# A minibinder on the surface of a Bacillales group-specific protein

The binder covers a mixed surface on its target, a group-specific protein from Bacillales. An exposed phenylalanine and a partly hydrophobic loop lie between charged side chains, beside a recess with a tryptophan and two glutamates. All structures and binding effects here are model predictions, and experiments might show something different.

Target sequence: MKTFYIGSSFRNIEQVHLVAQALIGEGFIHSYDWTRLESVQTVDELATIGEHEKNAIICSDSVIFILPLGKSSHVELGIALASQKPVYLYSQTDELFTLDHTSSFYHLEGIDRFVGPLDAFLDHLLKMLNISSKKD

Starting binder, 71 residues in four helices: SRKLTATEAIAALDELYDIMEAASDAGDHELALKAHRAMFRVVRQRRGEPGDEEEDDKKYNESTYLFLLQK

Structure prediction before any mutation:
């Protein structure tokens, strides 16, 4: 079964949920759902969360990023790129291609970049993930 | 109580996040924490889940909001 991880800013928690539910409904497995985090009390708990997020990305078959990213999700993008994961980068607006709002790391060879409404992105994503799951 | 639409939830979360971020930047951690807790109330309402203000106050503490603000 194909697994996925979604990285994004906490601002986008609902969009993360919508993408995750669409993929789960198609039989994909969510490797680690950071949106279910309810409490952090100590730095040691942060280290545990960070280890889980790192391992979830490394072990996922596909990694999705919903822009805008925050500080931690930029680190997650770096982990996914360095681990040579299939990366799907989504933005609702064309700010992805606006020099004062973009990042050089959003434009690396092999990244599947999509701009548009979320429902169109979901159609695109499911098409790409189904192609990828059949290719071996 | 009624479930929010996805559009309503996204708009509300975006506004609450702006409030949380601006309050945190200004050092008003009481306001930032209130906005953070409100965001989770929106999430629960979107998902049709019941909430408890006293549990939310214990669960969504300052350390949790600071962590999530960095995501």
């Amino acid at each position: 079964m194909k697994t996925f991880y979604i990285g994004s800013s906490f601002r986008n928690i609902e969009q993360v949920h919508l993408v995750a539910q669409a993929l789960i409904g198609e039989g994909f497995i969510h490797s680690y759902d950071w949106t279910r985090l309810e409490s952090v009390q100590t730095v040691d708990e942060l280290a545990t969360i960070g280890e889980h997020e790192k391992n979830a990305i490394i072990c996922s078959d596909s990694v999705i990023f919903i822009l805008p990213l925050g500080k931690s999700s930029h680190v997650e993008l770096g982990i996914a790129l360095a681990s040579q994961k299939p990366v799907y980068l989504y933005s609702q607006t064309d700010e992805l291609f606006t020099l004062d709002h973009t990042s050089s790391f959003y434009h690396l060879e092999g990244i599947d970049r999509f701009v548009g409404p979320l429902d169109a992105f979901l159609d695109h994503l499911l098409k790409m993930l189904n192609i990828s799951s059949k290719k071996d | 109580s009624r479930k929010l639409t996805a559009t309503e939830a996204i708009a509300a979360l975006d506004e609450l996040y702006d409030i949380m971020e601006a309050a945190s930047d200004a050092g008003d951690h009481e306001l930032a924490l209130k906005a953070h807790r409100a965001m989770f109330r929106v999430v629960r309402q979107r998902r049709g889940e019941p909430g408890d203000e006293e549990e939310d106050d214990k669960k969504y503490n300052e350390s949790t909001y600071l962590f999530l603000l960095q995501k």

Each mutant is built on the best design so far, called the reference, and compared with it. Mutations always refer to the binder.

## The patch around the target's Phe10

We begin with F40M+E62P+L68Y. Binder Phe40 rests on the target's Phe10, Leu68 touches that ring and the target's Leu37, and Glu62 sits in a loop without lasting contact. Carrying these mutations, the binder is predicted to bind better than the starting design, and it becomes the reference.

Met40 and Tyr68 keep the old packing, and Tyr68 adds a hydrogen bond to the backbone of target Leu37. Pro62 stays off the target but may stiffen its loop. Any of the three could contribute.

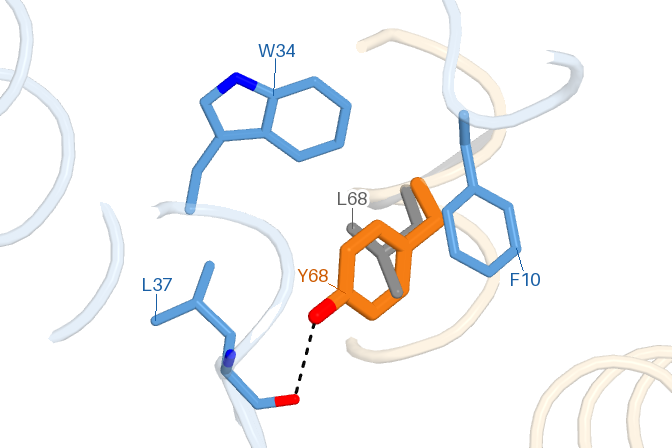
L68Y beside target Phe10, Trp34 and Leu37, with the old side chain gray, the new one orange and target residues blue. Each close-up shows one of several predicted models, with close polar atoms joined by dashes; the discussion ignores those that don't recur across predictions.

## The edge at the target's Glu14

In A9V+V43I, both side chains grow. Ala9 in helix 1 lies against target Glu14, and Val43 in helix 2 against target Ile13. With this pair, the binder is expected to bind less strongly, so the reference stays.

Both new residues keep their partners, but binder Leu13 loses target Ile13 and binder Phe67 loses target Val40. Extra bulk may push a close-fitting surface apart.

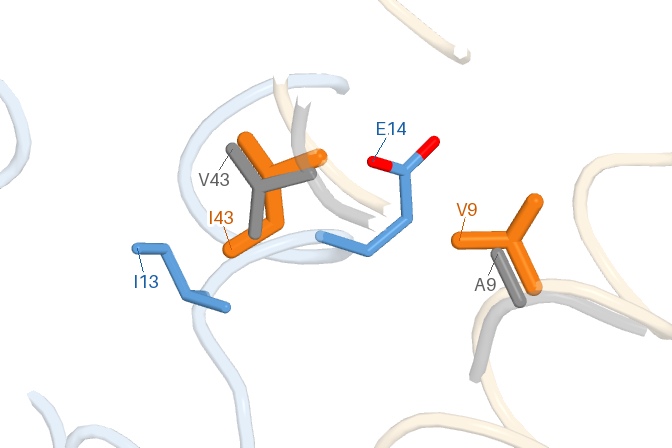
V43I and A9V with target Ile13 and Glu14.

A9L+R46Q changes two neighbors of target Glu14: Ala9, which touches it, and Arg46, which packs against it and forms a salt bridge. This mutant is predicted to bind less strongly and is set aside.

Leu9 still reaches the glutamate, but Gln46 has no stable partner, and binder Leu13 again leaves target Ile13. Lost charge pairing and crowding are both plausible causes.

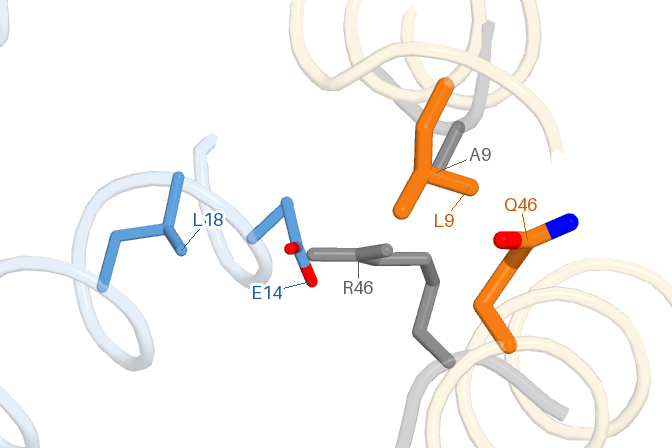
R46Q and A9L with target Glu14 and Leu18.

R46M+T64N replaces the same arginine along with Thr64, which hydrogen bonds from helix 4 to the backbone of target Val40. If these mutations are made, binding is expected to be poorer, and neither is kept.

Asn64 preserves the hydrogen bond and adds packing. Met46 touches target Glu14 but cannot pair with its charge, and binder Ala9 slips away from that residue. The missing salt bridge is the likelier cause.

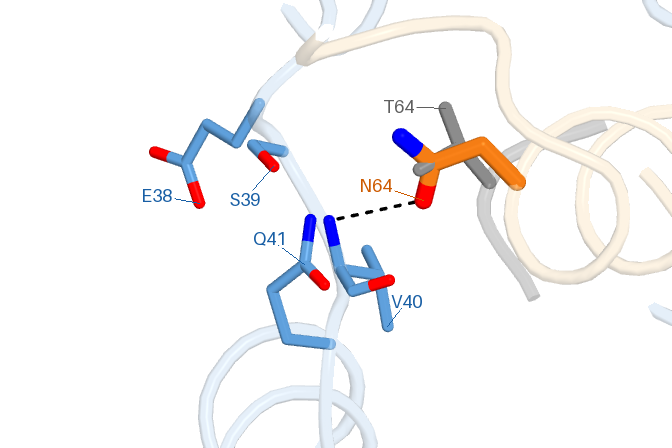
T64N with target Glu38, Ser39, Val40 and Gln41.

A9E+E49A alters Ala9, next to target Glu14, and Glu49, a loop residue salt-bridged to target Arg36. For this mutant, binding is expected to fall far below that of the reference, which stands.

Glu9 places one negative charge beside another, while Ala49 makes no lasting contact. Binder Asp14 also loses some of its hold on target Arg11. Repulsion at position 9 is a reasonable explanation, though it is not tested alone.

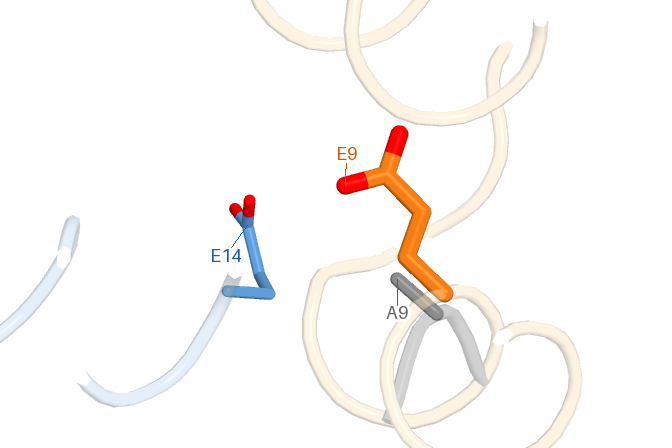
A9E next to target Glu14.

## The binder's tail and first helix

R47Y+K71R involves two basic residues. Arg47 hydrogen bonds to target His17 and Thr35, close to the like charge of target Arg36. The C-terminal Lys71 lies on target Trp34, hydrogen bonds to target Tyr5 and pairs with target Glu53 and Glu76. Applied to this binder, the pair is predicted to be strongly detrimental, and it is dropped.

Arg71 keeps the salt bridges but loses the bond to target Tyr5, and Tyr47 packs without the arginine's hydrogen bonds. Binder Met20 also leaves target Phe10. Preserving the tail's charge is not enough here, perhaps because shape matters at one or both sites.

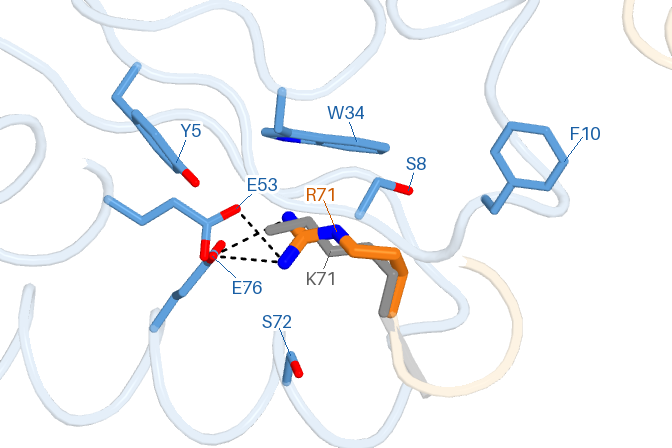
K71R among target Tyr5, Ser8, Phe10, Trp34, Glu53, Ser72 and Glu76.

I10E+K59Y changes Ile10, which lies against target Glu14 and Gln15, and Lys59 in helix 3, which only grazes target Glu38 and Ser39. Carrying both, the binder is predicted to be essentially unchanged in binding, so the reference remains.

Glu10 keeps the same neighbors, Tyr59 makes little contact, and binder Lys58 picks up a salt bridge to target Glu38. These positions seem tolerant, although opposing effects could cancel.

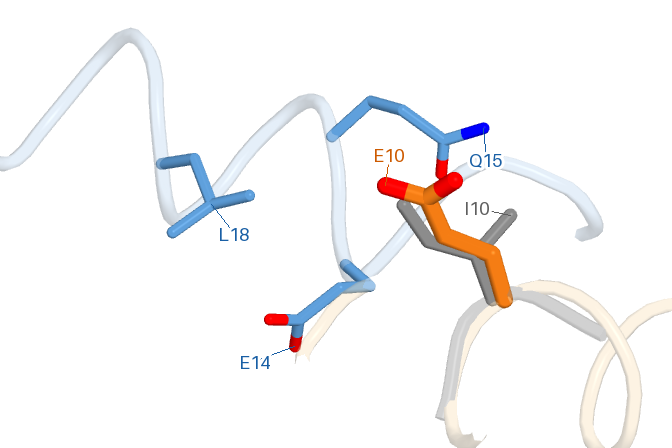
I10E with target Glu14, Gln15 and Leu18.

I10V+Y17D shortens that isoleucine and replaces Tyr17, whose ring lies on target Phe10 and Arg11. Edited this way, the binder is expected to bind far less strongly, and the mutant is discarded.

Val10 retains its contacts. Asp17 gains a salt bridge to target Arg11 but loses target Phe10, as does binder Met20. A new charge pair on an exposed surface probably cannot repay the lost aromatic packing.

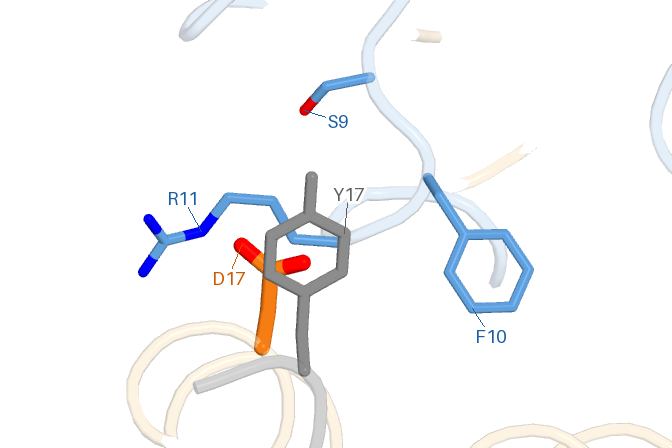
Y17D with target Ser9, Phe10 and Arg11.

In D14E+E21N+Y68R, the original Asp14 holds target Arg11 through a salt bridge and a backbone hydrogen bond, while Glu21 merely brushes it. Tyr68 sits on target Phe10 and Leu37. The mutant is predicted to bind far less strongly and is not retained.

The model finds no reliable placement for it, so new contacts cannot be read. Putting a charge in the hydrophobic patch, or lengthening a well-placed acid, could be responsible.

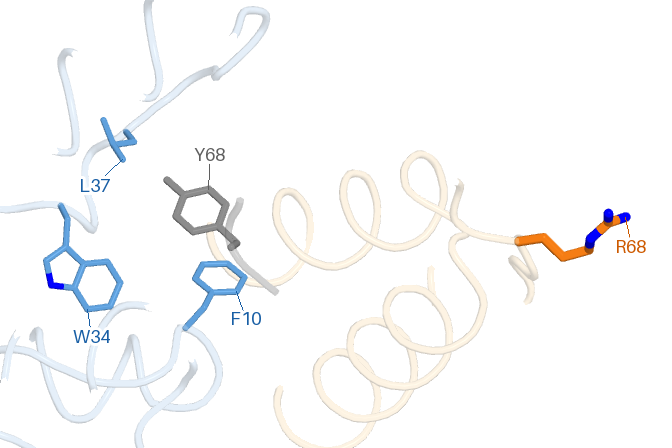
Y68R, overlaid on the reference pose, with target Phe10, Trp34 and Leu37.

L13F+K59Q+K71I changes Leu13, packed against target Ile13 and Glu14, the peripheral Lys59, and Lys71 in its acidic recess. If these mutations are made, computed binding is much poorer, so the reference holds.

The bound position is again uncertain. Isoleucine cannot pair with the recess's glutamates, and phenylalanine may crowd position 13, but these remain chemical guesses.

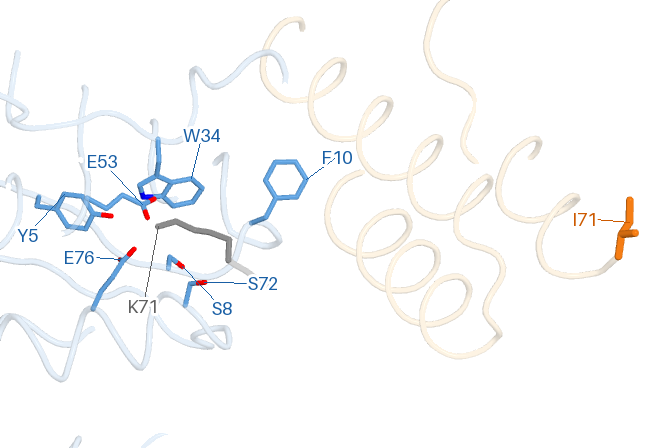
K71I, overlaid on the reference pose, with target Tyr5, Ser8, Phe10, Trp34, Glu53, Ser72 and Glu76.

## The side chains surrounding the target's Phe10 and Leu37

Y17S+S63W+Y68G replaces both tyrosines that touch target Phe10, together with Ser63, which skims target Val40 and Gln41. Predicted binding drops steeply relative to the reference, and nothing is carried forward.

No dependable complex emerges. Removing two rings presumably strips much of the cover from target Phe10, and glycine may also weaken helix 4.

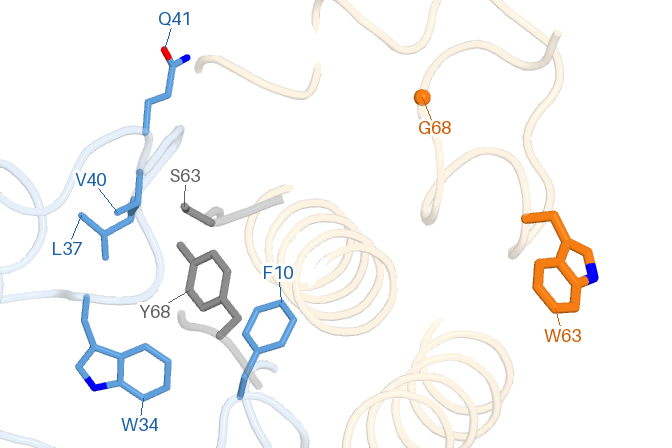
Y68G and S63W, overlaid on the reference pose, with target Phe10, Trp34, Leu37, Val40 and Gln41.

Y17F+E49Y revisits Tyr17, on target Phe10 and Arg11, and Glu49, the partner of target Arg36. Applied to this binder, the pair is predicted to be neutral, leaving the reference in place.

Phe17 keeps both contacts, suggesting that the ring matters more than its hydroxyl. Tyr49 gives up the salt bridge at little apparent cost, which points further toward Glu9 as the trouble in A9E+E49A.

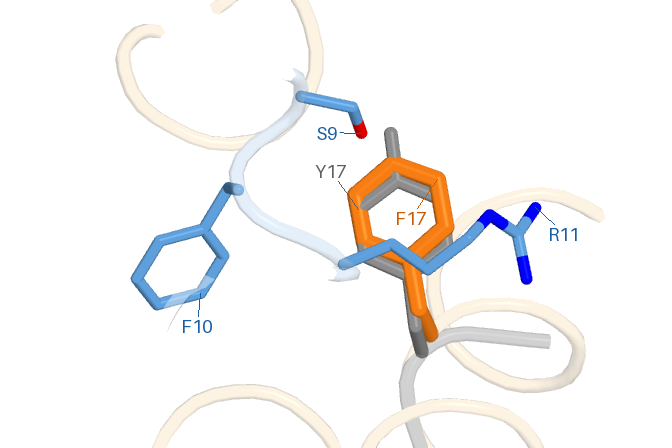
Y17F with target Ser9, Phe10 and Arg11.

M40R+Y68F changes Met40, on target Phe10, and Tyr68, which packs there too and bonds to the backbone of target Leu37. Carrying these mutations, the binder has about the same predicted binding, and they are not adopted.

Phe68 keeps the packing without the hydrogen bond. Arg40 still touches target Phe10 and bonds to the backbone of target Thr35 and Leu37. Either the tyrosine's hydroxyl is dispensable or the arginine compensates for it.

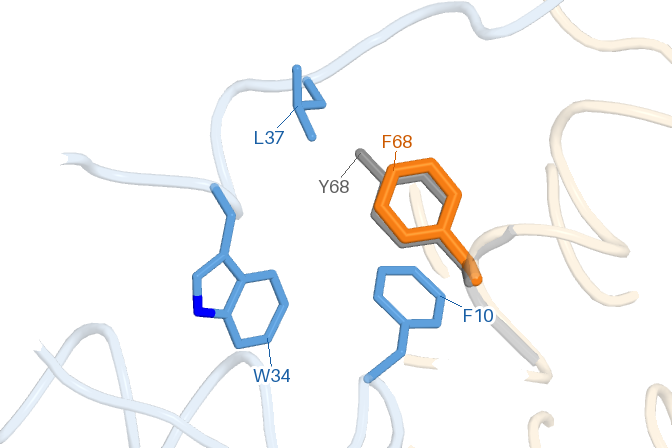
Y68F with target Phe10, Trp34 and Leu37.

I10Q+Y17E alters helix 1 where Ile10 meets target Glu14 and Gln15 and Tyr17 meets target Phe10 and Arg11. With these mutations, the binder is expected to bind much less strongly, so the reference is unchanged.

Both new residues hydrogen bond to the backbone of target Arg11, and Gln10 also bonds to target Gln15. Yet position 17 no longer touches target Phe10. As with aspartate there, added polar contacts seem a poor trade for the ring.

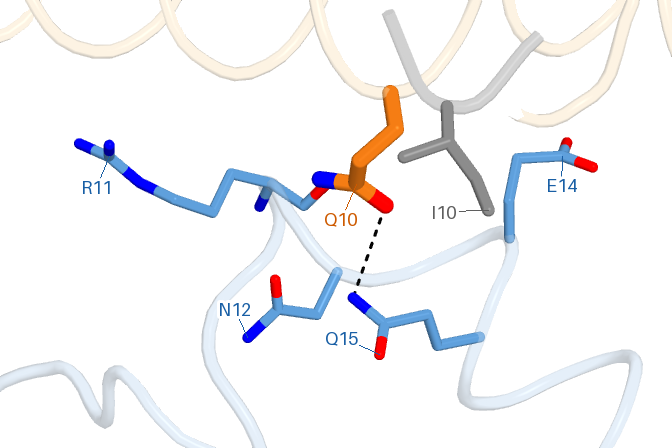
I10Q with target Arg11, Asn12, Glu14 and Gln15.

S24H+H36F replaces Ser24, which has no lasting target contact, and His36, which rests on target Phe10 from helix 2. This mutant is predicted to bind more strongly, and it becomes the reference.

Phe36 gives the target's ring a less polar neighbor, while His24 stays out of contact. Binder Ser63, Phe67 and Tyr68 also gain contacts, though those appeared with I10Q+Y17E too and cannot alone explain the gain. Better hydrophobic packing at position 36 is plausible, but an indirect effect of His24 is not excluded.

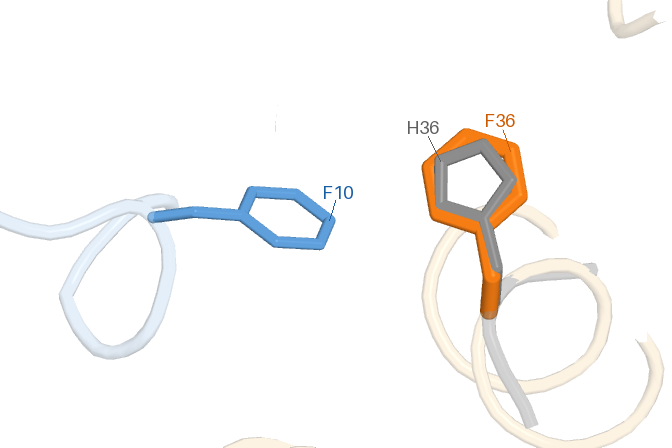
H36F against target Phe10.

N61T+F67Y changes Asn61, which bonds to target Ser39 and touches target Gln41, and Phe67, packed against target Leu37, Val40, Ile49 and Glu53. If both are made, binding is expected to be comparable, and the reference stays.

Tyr67 adds a hydrogen bond to target Glu53, and Thr61 bonds to the target loop's backbone, while binder Lys59 loses a salt bridge to target Glu38. These exchanges may simply balance.

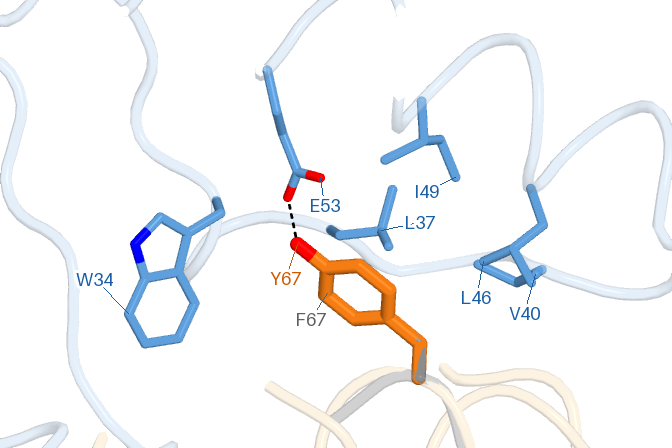
F67Y with target Trp34, Leu37, Val40, Leu46, Ile49 and Glu53.

## The surface around the target's Trp34

R47E+Y68N+K71Y acts on three neighbors of this stretch. Arg47 bonds to target Thr35 and touches target His17 and Arg36. Tyr68 now packs on target Phe10, Trp34, Thr35 and Leu37, with bonds to the target backbone, and Lys71 pairs with the recess's glutamates. Binding is expected to decrease sharply, and the mutant is left behind.

Its placement is too uncertain to interpret. Losing both the ring at 68 and the charge at 71 could well outweigh any attraction between Glu47 and target Arg36.

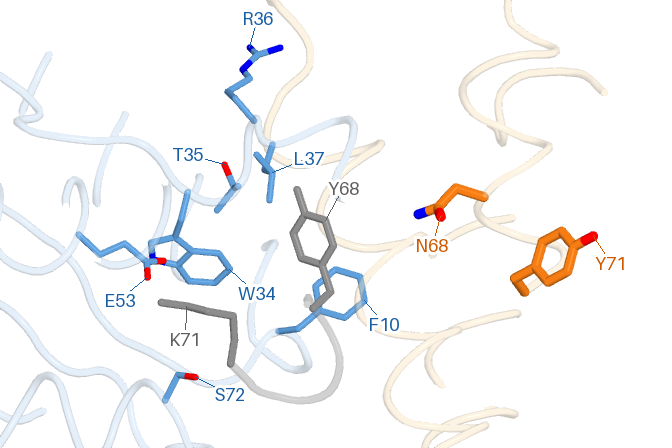
K71Y and Y68N, overlaid on the reference pose, with target Phe10, Trp34, Thr35, Arg36, Leu37, Glu53 and Ser72.

F36E+R47Y+Y68W replaces Phe36, on target Phe10, along with Arg47 and Tyr68, which both bond to target Thr35. The combination is predicted to be highly detrimental to binding and is not kept.

Glu36 loses contact, and Trp68 touches only target Phe10. Tyr47 bonds to target Glu14 in place of Thr35. The patch probably suits neither an acid at 36 nor so large a ring at 68, though their effects cannot be separated.

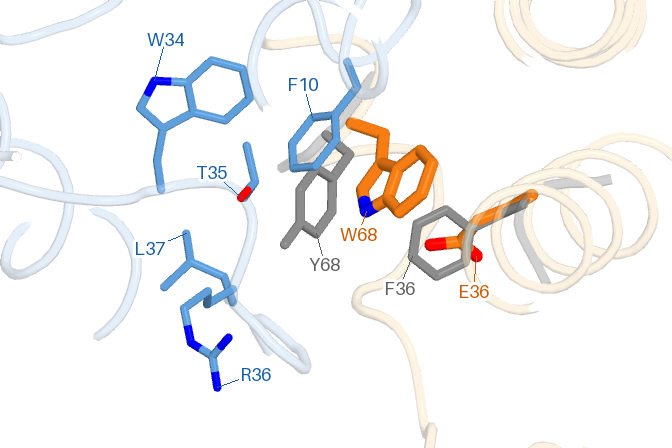
Y68W and F36E with target Phe10, Trp34, Thr35, Arg36 and Leu37.

I10F+R46Y+K71L changes Ile10 and Arg46, both against target Glu14, and Lys71, which lies on target Trp34. Carrying these mutations, the binder is predicted to be greatly impaired, so the reference stands.

Binder Phe10 reaches target Leu118, and Leu71 packs on target Phe10 and Trp34. However, the salt bridges to target Glu14, Glu53 and Glu76 vanish. Extra hydrophobic contact probably cannot make up for leaving those acids unpaired.

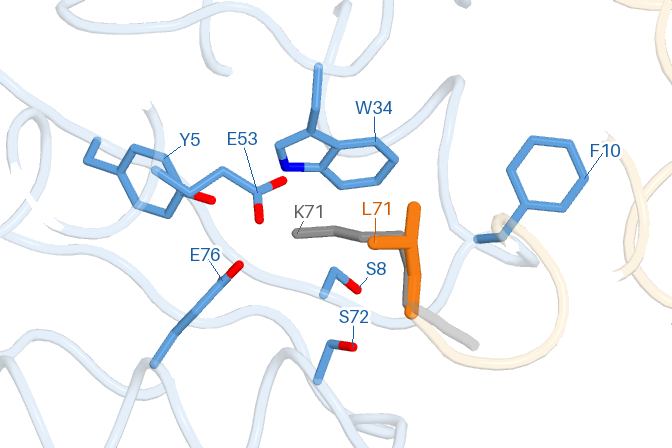
K71L among target Tyr5, Ser8, Phe10, Trp34, Glu53, Ser72 and Glu76.

## The interface as a whole

The best design carries S24H+H36F+F40M+E62P+L68Y. It has a confidently modelled interface and is predicted to bind far better than the starting binder.

Final sequence: SRKLTATEAIAALDELYDIMEAAHDAGDHELALKAFRAMMRVVRQRRGEPGDEEEDDKKYNPSTYLFYLQK

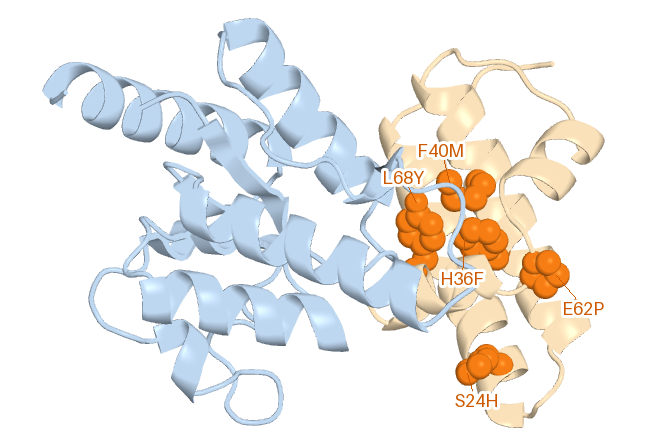
The final complex, with the target pale blue, the binder pale orange and side chains that differ from the start as orange spheres.

The predictions favor a close, largely hydrophobic enclosure of target Phe10, built from binder Tyr17, Met20, Phe36, Met39, Met40 and Tyr68. Positions 17 and 68 do best with tyrosine or phenylalanine, and position 67 accepts either ring against target Leu37 and Val40. Binder positions 10, 40, 49, 59 and 61 each tolerate at least one alternative.

Around that core, the predictions favor matched charges: binder Lys71 for target Glu53 and Glu76, binder Arg46 for target Glu14, and binder Asp14 and Asp18 for target Arg11. Keeping binder Arg47 and a small Ala9 is also favored. Since mutations always come in groups, these preferences are inferences. They argue against bulk or negative charge at binder position 9, against trading the rings around target Phe10 for polar groups, and against replacing the terminal lysine, even with arginine.